# Shaping a nanobody against thioredoxin

We start with a nanobody that sits across a helix and several neighbouring loops of its target, a thioredoxin from Sphingomonadales.

The nanobody: QLQLVESGGGLVQAGGSMRLSCAASGSISGYDMGWHRQAPGKQRELVAAIGGEIIYYDDSVKGRFTISRDNTKNTVYLQMNSLKVEDTAVYYCARMRFRGPITIYWGQGTQVTVSS

The target: MAAKITDITGMDFATATADGAAMVLLDLWSPTCAPCKALAPILEDLAADFAGEVQVYKADVSRDQALAERFAARSLPTLALCRGGVEIDRIVGLRSRAQLTLWLESHL

Predicted complex (target, then binder):
């Protein structure tokens, strides 16, 4: 399966992620957010590394107030980790690939 | 109110260099500072940013532009080398915070025109 990060801006979360892996990582970001931009290539690597175990999605919260409110995205980037449609953990702010790898592995 | 005043823009030939400055009327310490640009008919885009732990460059300017800051003077700079016609835009300074309340304050912009 080719790993990719699906943009769900403007979509219902449950509907947009229904066909993905049971564990979902949602990147809440905006185009003006420099740490969000720095995180993007790291998330591409993670999407490939965890293909089949974690499905990575993204949403531009400057264009999706409903999703920002649902996940209480008061700071950017916010990485919300969900299982079965329920958020089980989150990270706020830029992290290294190694930090995020260990974090995701701890939930597997 | 916070004011951000850009300077240093103007006309330059392709291949040339230009340095933009942005003076803030208040503290920039603890904020991400950025340069954005808007070409005619295009959306404003982030060009470069400097925060406490990161420096970001858009791929189109990487290796040619350098952002720096002087927190004691509340000033941020953009050194632009090897300028291309496609760099022509209004360049905006921004003071940004993405932790806690998200805030973005914009300067009025300075025109950069690169002629062939």
């Amino acid at each position: 399966m080719a790993a990719k990060i699906t943009d769900i801006t403007g979509m219902d979360f449950a509907t947009a992620t229904a066909d993905g892996a049971a564990m979902v990582l949602l990147d809440l970001w905006s185009p003006t957010c420099a740490p969000c931009k720095a995180l993007a290539p790291i998330l591409e690597d993670l999407a490939a590394d965890f293909a089949g175990e974690v499905q990575v999605y993204k949403a531009d919260v400057s264009r999706d107030q409903a999703l920002a409110e649902r996940f209480a995205a008061r700071s950017l980037p916010t990485l919300a980790l969900c299982r079965g449609g329920v958020e089980i953990d989150r990270i706020v702010g830029l992290r290294s690939r190694a930090q995020l790898t260990l974090w995701l592995e701890s939930h597997l | 109110q916070l004011q951000l005043v850009e300077s240093g823009g103007g006309l330059v030939q392709a291949g040339g260099s230009m340095r933009l400055s942005c003076a803030a009327s208040g503290s920039i310490s603890g904020y991400d500072m950025g340069w954005h640009r808007q070409a005619p008919g295009k959306q404003r885009e982030l060009v470069a940013a400097i925060g406490g732990e990161i420096i970001y460059y858009d791929d189109s300017v990487k290796g040619r532009f350098t952002i720096s800051r002087d927190n004691t003077k509340n000033t941020v700079y953009l050194q632009m080398n090897s300028l291309k016609v496609e760099d022509t835009a209004v360049y905006y300074c921004a003071r940004m915070r993405f932790r806690g309340p998200i805030t973005i304050y914009w300067g009025q912009g300075t025109q950069v025109t690169v002629s062939s």

Every structure here is predicted, and every judgement about binding comes from those models, with nothing measured. Numbering runs sequentially along each chain, without an antibody scheme.

Look first at the binder's CDR3. Its F98 lies against target T32, C33, P35 and L76, while its R99, G100 and I102 reach target V92 and the R74 to L76 loop. From CDR2, I54 and Y56 rest on the target's helix.

## 1. D32->A and G100->R

We swap D32->A in CDR1 and G100->R in CDR3, and computed binding goes down sharply. D32 only grazes target P35, whereas the backbone of G100 hydrogen-bonds to target S75. Arginine may disturb a turn that needs glycine's flexibility, but the variant has no reliable pose to inspect. The starting design remains our reference, the best so far, on which each step builds.

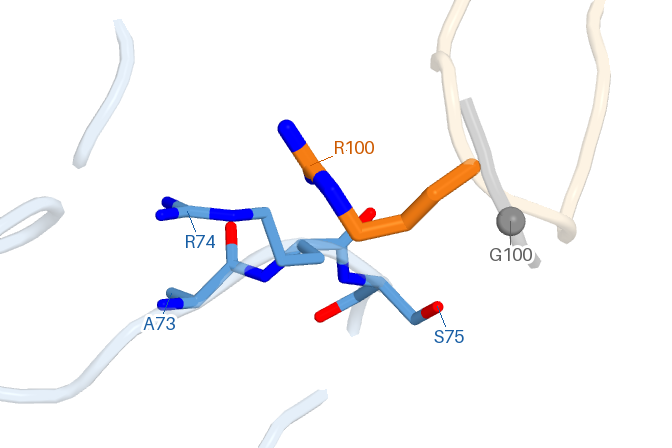
G100->R laid onto the reference pose, with the old residue gray, the new one orange and target A73, R74 and S75 blue. The close-ups each come from a single predicted structure, whose polar contacts are dashed; a bond that most other predictions lack is treated as absent in the text.

## 2. F98->V and I102->V

With F98->V and I102->V, both in CDR3, predicted affinity is far lower. In the reference, F98 nestles against target C33 and P35, and I102 covers target R74 to L76. Valine is smaller than either, so it probably leaves these surfaces underfilled, although the new complex is too uncertain to confirm that.

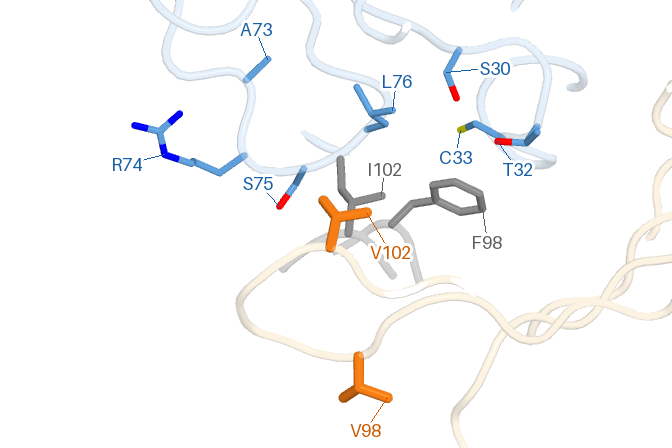
F98->V and I102->V overlaid on the reference pose near target T32, C33 and R74 to L76.

## 3. A49->F and Y56->W

Next come A49->F and Y56->W in CDR2, and computed binding falls steeply. A49 just brushes target A34, and Y56 leans on target K37. The variant cannot be placed with confidence. Crowding is plausible, since both side chains grow, but we cannot separate their effects.

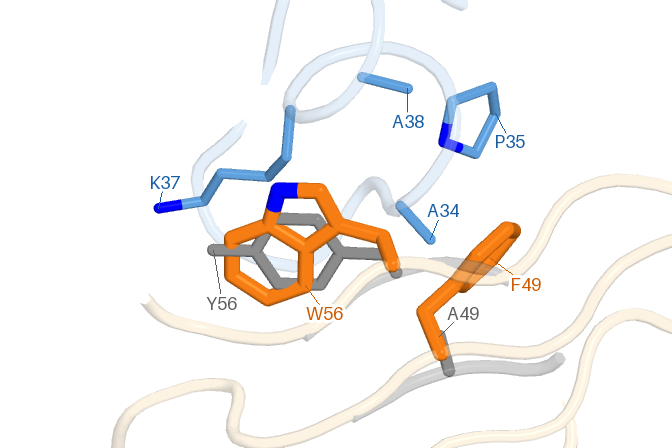
A49->F and Y56->W on the reference pose beside target A34, P35, K37 and A38.

## 4. A49->L and R99->M

Pairing A49->L in CDR2 with R99->M in CDR3 gives much lower predicted affinity, and no dependable pose. R99 sits near the target's similarly charged R95, but it also hydrogen-bonds to the backbone of target V92. Methionine would give up that bond along with any repulsion. Extra bulk at binder position 49 could also be responsible.

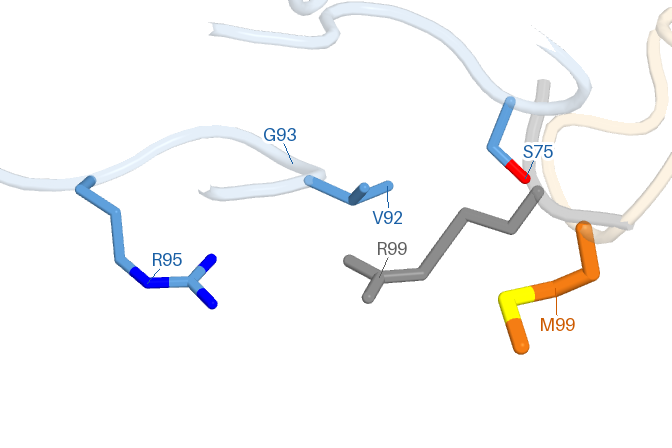
R99->M superimposed on the reference pose near target V92, G93 and R95.

## 5. G100->Y and I102->L

Within CDR3 we try G100->Y and I102->L, and computed binding goes a long way down. Both original residues meet target S75, one through its backbone and one by packing. A large ring and a differently branched neighbour may spoil that close fit, though no trustworthy arrangement emerges.

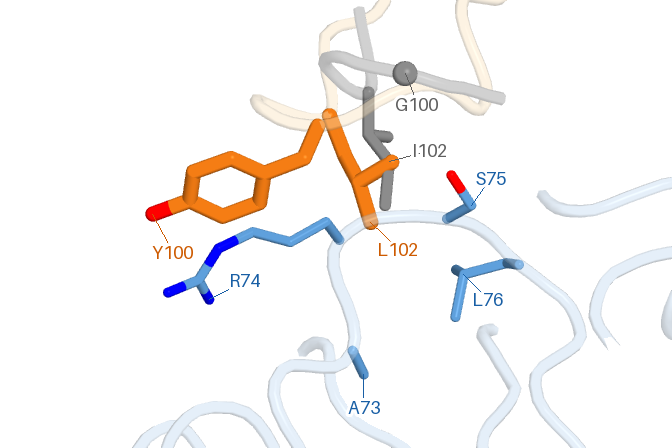
G100->Y and I102->L set on the reference pose against target A73 to L76.

## 6. I54->T and G100->Y

Now I54->T in CDR2 accompanies G100->Y, and predicted affinity is far lower. I54 offers a nonpolar surface to target A34 and P35, which the smaller, polar threonine would likely cover less well. The pose is unresolved, however, and losing the glycine could be enough by itself.

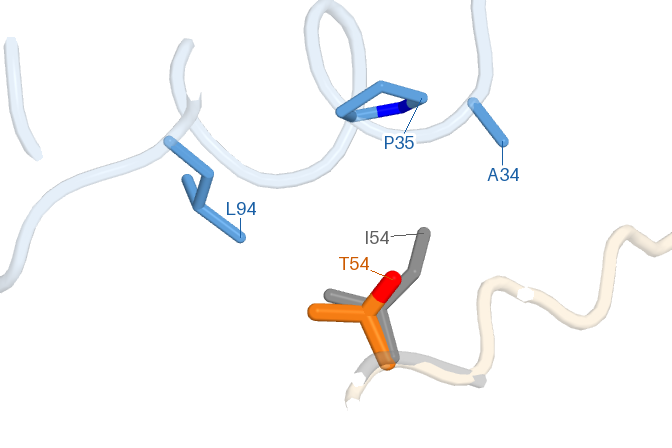
I54->T placed on the reference pose with target A34, P35 and L94.

## 7. I54->L and I104->Q

The swaps I54->L in CDR2 and I104->Q in CDR3 send computed binding down heavily. Leucine changes the shape presented to target A34 and P35, while glutamine puts a polar amide where isoleucine touches target T32. Without a credible model of the complex, either remains a suspect.

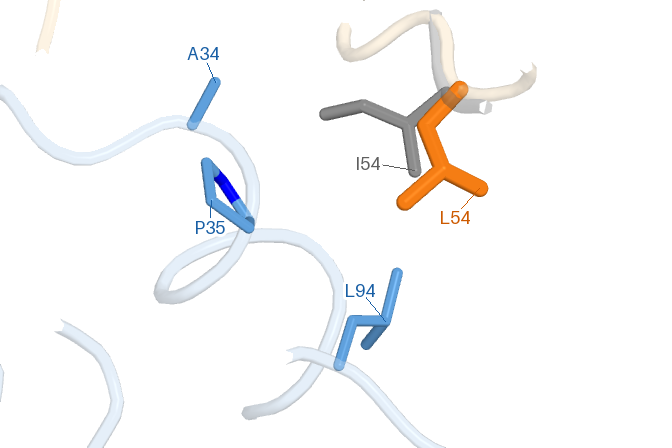
I54->L overlaid on the reference pose beside target A34, P35 and L94.

## 8. G100->R and I104->N

After G100->R and I104->N in CDR3, predicted affinity is much lower, and the placement is uncertain. Asparagine is probably a poor substitute for isoleucine against target T32. Notice too that every variant so far without G100 fares badly, though each carries a second swap.

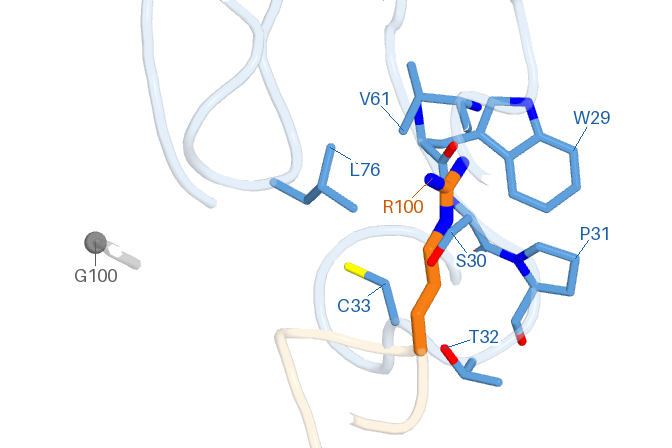
G100->R on the reference pose, with target residues including W29, T32, C33 and L76.

## 9. D32->E and F98->Y

Take D32->E in CDR1 and F98->Y in CDR3: computed binding drops a great deal. Glutamate lengthens an acid beside target P35, and tyrosine adds a hydroxyl to the ring lying among target T32, C33, P35 and L76. That largely nonpolar patch may not accommodate it, but the variant's pose is too doubtful to tell.

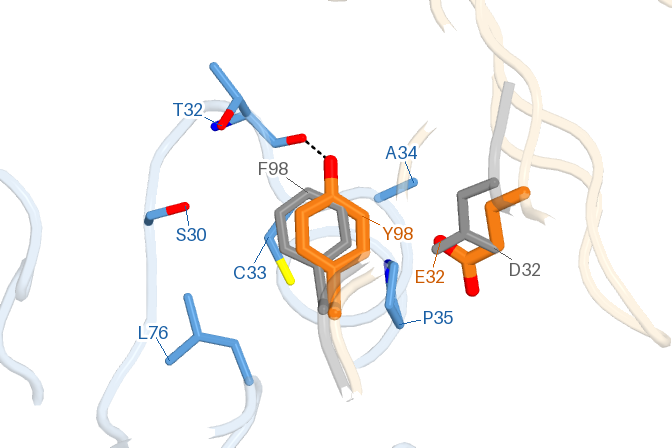
F98->Y and D32->E with target T32 to P35 and L76.

## 10. D32->Y and G52->D

With D32->Y in CDR1 and G52->D in CDR2, computed binding goes up. Where aspartate hardly reaches target P35, tyrosine packs against both A34 and P35. Aromatic rings sit well on proline, which offers a likely explanation. Binder position 52 makes no lasting contact before or after, so its contribution is unknown. Both swaps enter the reference.

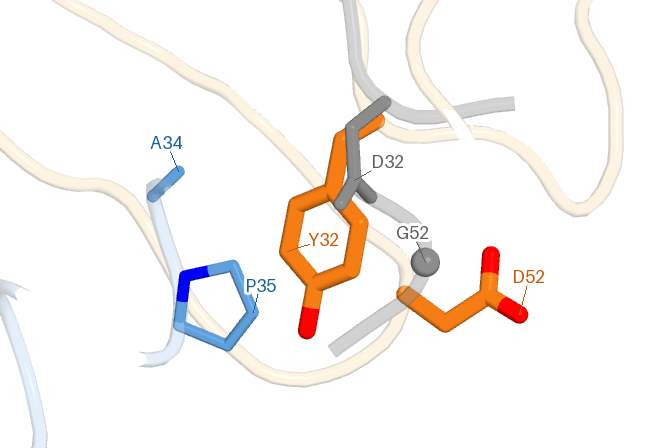
D32->Y and G52->D shown with target A34 and P35.

## 11. Y56->W and M96->S

We make Y56->W in CDR2 and M96->S in CDR3, and predicted affinity is higher. Tryptophan keeps the contact with target K37, offering a broader ring to the lysine's carbon chain, and binder I54 gains target A38. Serine gives up methionine's faint touch on target T32.

We carry both forward. Since tryptophan is accommodated here, A49->F becomes the likelier culprit in step 3, although the backgrounds differ.

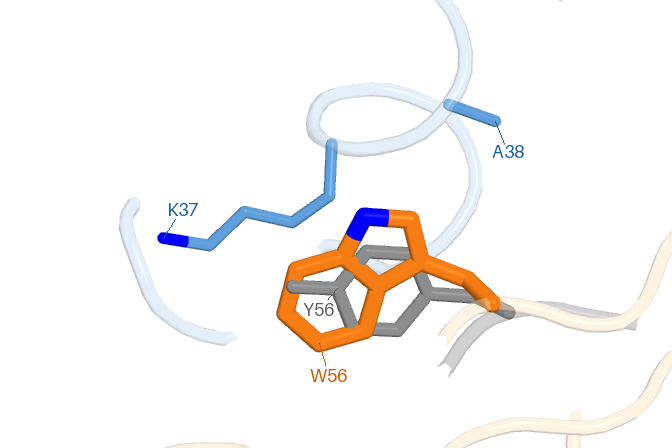
Y56->W next to target K37 and A38.

## 12. Y32->F and G100->P

Combining Y32->F in CDR1 with G100->P in CDR3 takes computed binding far down, leaving no convincing pose. Phenylalanine retains a ring for target A34 and P35. Proline, though, restricts the backbone and removes its amide hydrogen just where the binder bonds to target S75, making it the more probable cause.

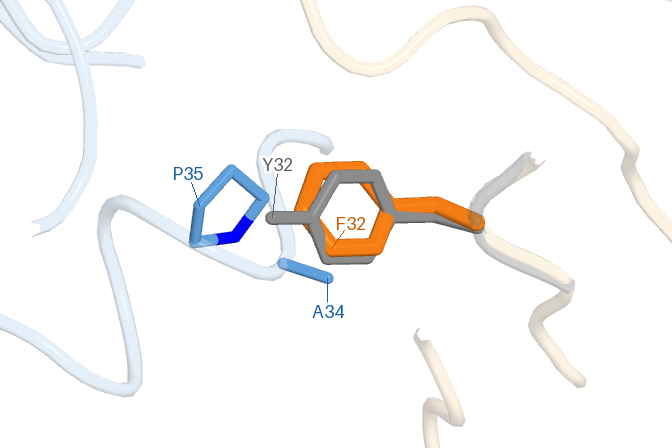
Y32->F laid over the reference pose by target A34 and P35.

## 13. I54->V and I104->V

For I54->V in CDR2 and I104->V in CDR3, predicted affinity is lower. In the current reference, I54 touches target A34, A38 and L94, and valine keeps only L94. The light contact between binder position 104 and target T32 also fades. The shorter side chains appear to lack the reach.

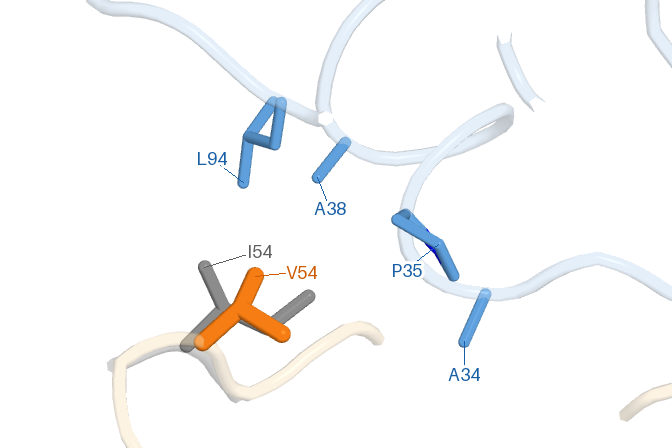
I54->V among target A34, P35, A38 and L94.

## 14. Y32->V and F98->T

This step brings Y32->V in CDR1 and F98->T in CDR3, and computed binding plunges. Both rings lie against target P35 in the reference, and F98 also pairs its backbone with target L76. Small branched residues presumably cannot replace that surface, and the variant finds no well-defined position.

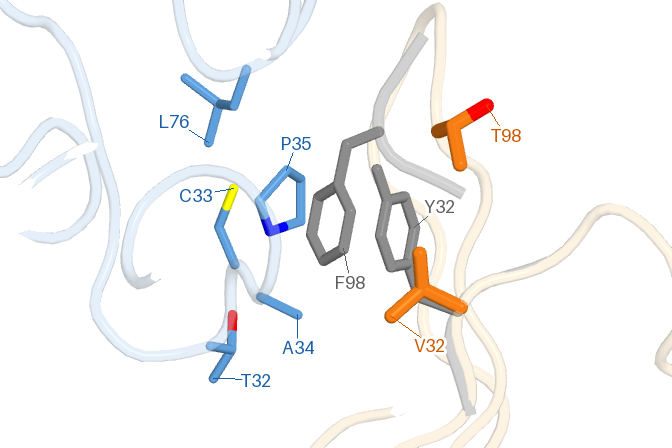
F98->T and Y32->V mapped onto the reference pose around target T32 to P35 and L76.

## 15. W56->Q and G100->T

When we swap W56->Q in CDR2 and G100->T in CDR3, predicted affinity is far lower. Glutamine removes the flat face against target K37, and threonine may strain the turn at target S75. Both explanations are inferences, as the modelled complex is unreliable.

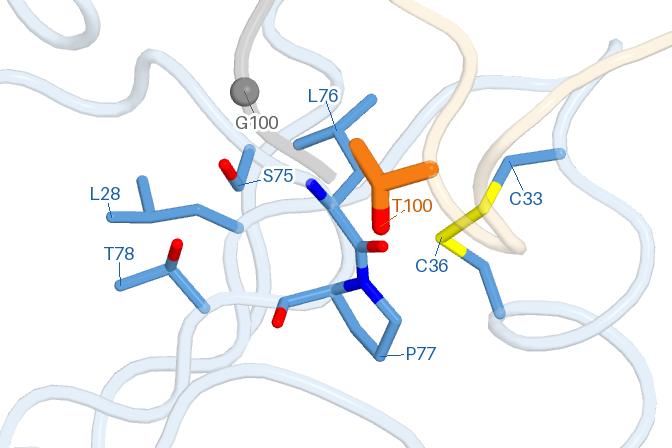
G100->T on the reference pose, with target residues including C33, S75, L76 and P77.

## 16. Y32->E and I54->T

With Y32->E in CDR1 and I54->T in CDR2, computed binding goes down steeply. Glutamate only skims target A34 and P35, while threonine loses target A34 and A38 and scarcely reaches L94. Binder L46 picks up target K37, and binder W56 picks up target A34, but these apparently cannot offset the lost nonpolar packing.

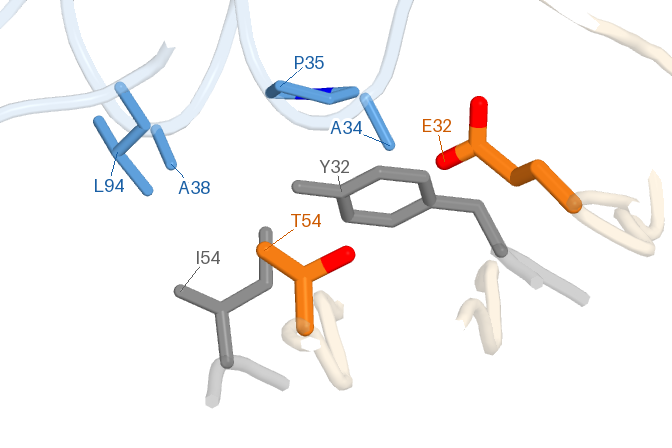
I54->T and Y32->E facing target A34, P35, A38 and L94.

## 17. S29->I and I54->F

We try S29->I in CDR1 and I54->F in CDR2, and predicted affinity is higher. Phenylalanine holds target A34, A38 and L94 and adds P35. Meanwhile, binder Y32 lets go of target A34, and the binder's framework W106 gains target T32. Fuller coverage by the ring plausibly explains the result. Binder position 29 has no persistent contact either way, though an indirect effect is possible. Both swaps stay.

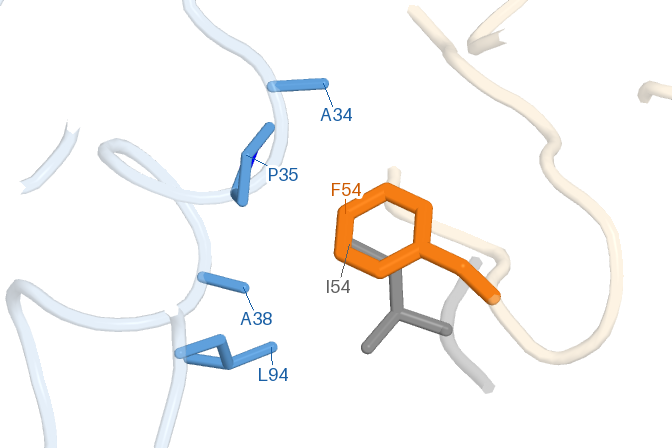
I54->F beside target A34, P35, A38 and L94.

## What this target wants

The design from step 17 is the best overall, with a confidently modelled interface and far higher predicted affinity than the start. It carries S29->I, D32->Y, G52->D, I54->F, Y56->W and M96->S.

Its sequence: QLQLVESGGGLVQAGGSMRLSCAASGSIIGYYMGWHRQAPGKQRELVAAIGDEFIWYDDSVKGRFTISRDNTKNTVYLQMNSLKVEDTAVYYCARSRFRGPITIYWGQGTQVTVSS

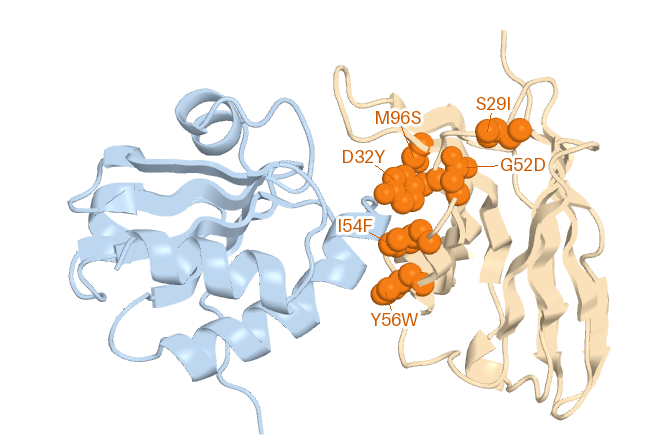
The whole final complex, with the target pale blue, the binder pale orange and side chains that differ from the start as orange spheres.

The predictions favor aromatic side chains along the target's helix: binder Y32 on target P35, binder F54 across target A34, P35, A38 and L94, and binder W56 on target K37 and A38.

They also favor preserving the heart of CDR3. That means phenylalanine at 98 with its backbone bond to target L76, arginine at 99 bonding to target V92, glycine at 100 beside target S75, and isoleucine at 102 along that same loop. Binder H36, I104 and W106 gather around target T32, and binder L46 meets target A34.

Because the swaps come in pairs, the cautions are tentative. On the binder, the predictions favor avoiding bulk at 49, any replacement of F98 or G100, and smaller or more polar residues where rings and isoleucines cover the target's nonpolar surface.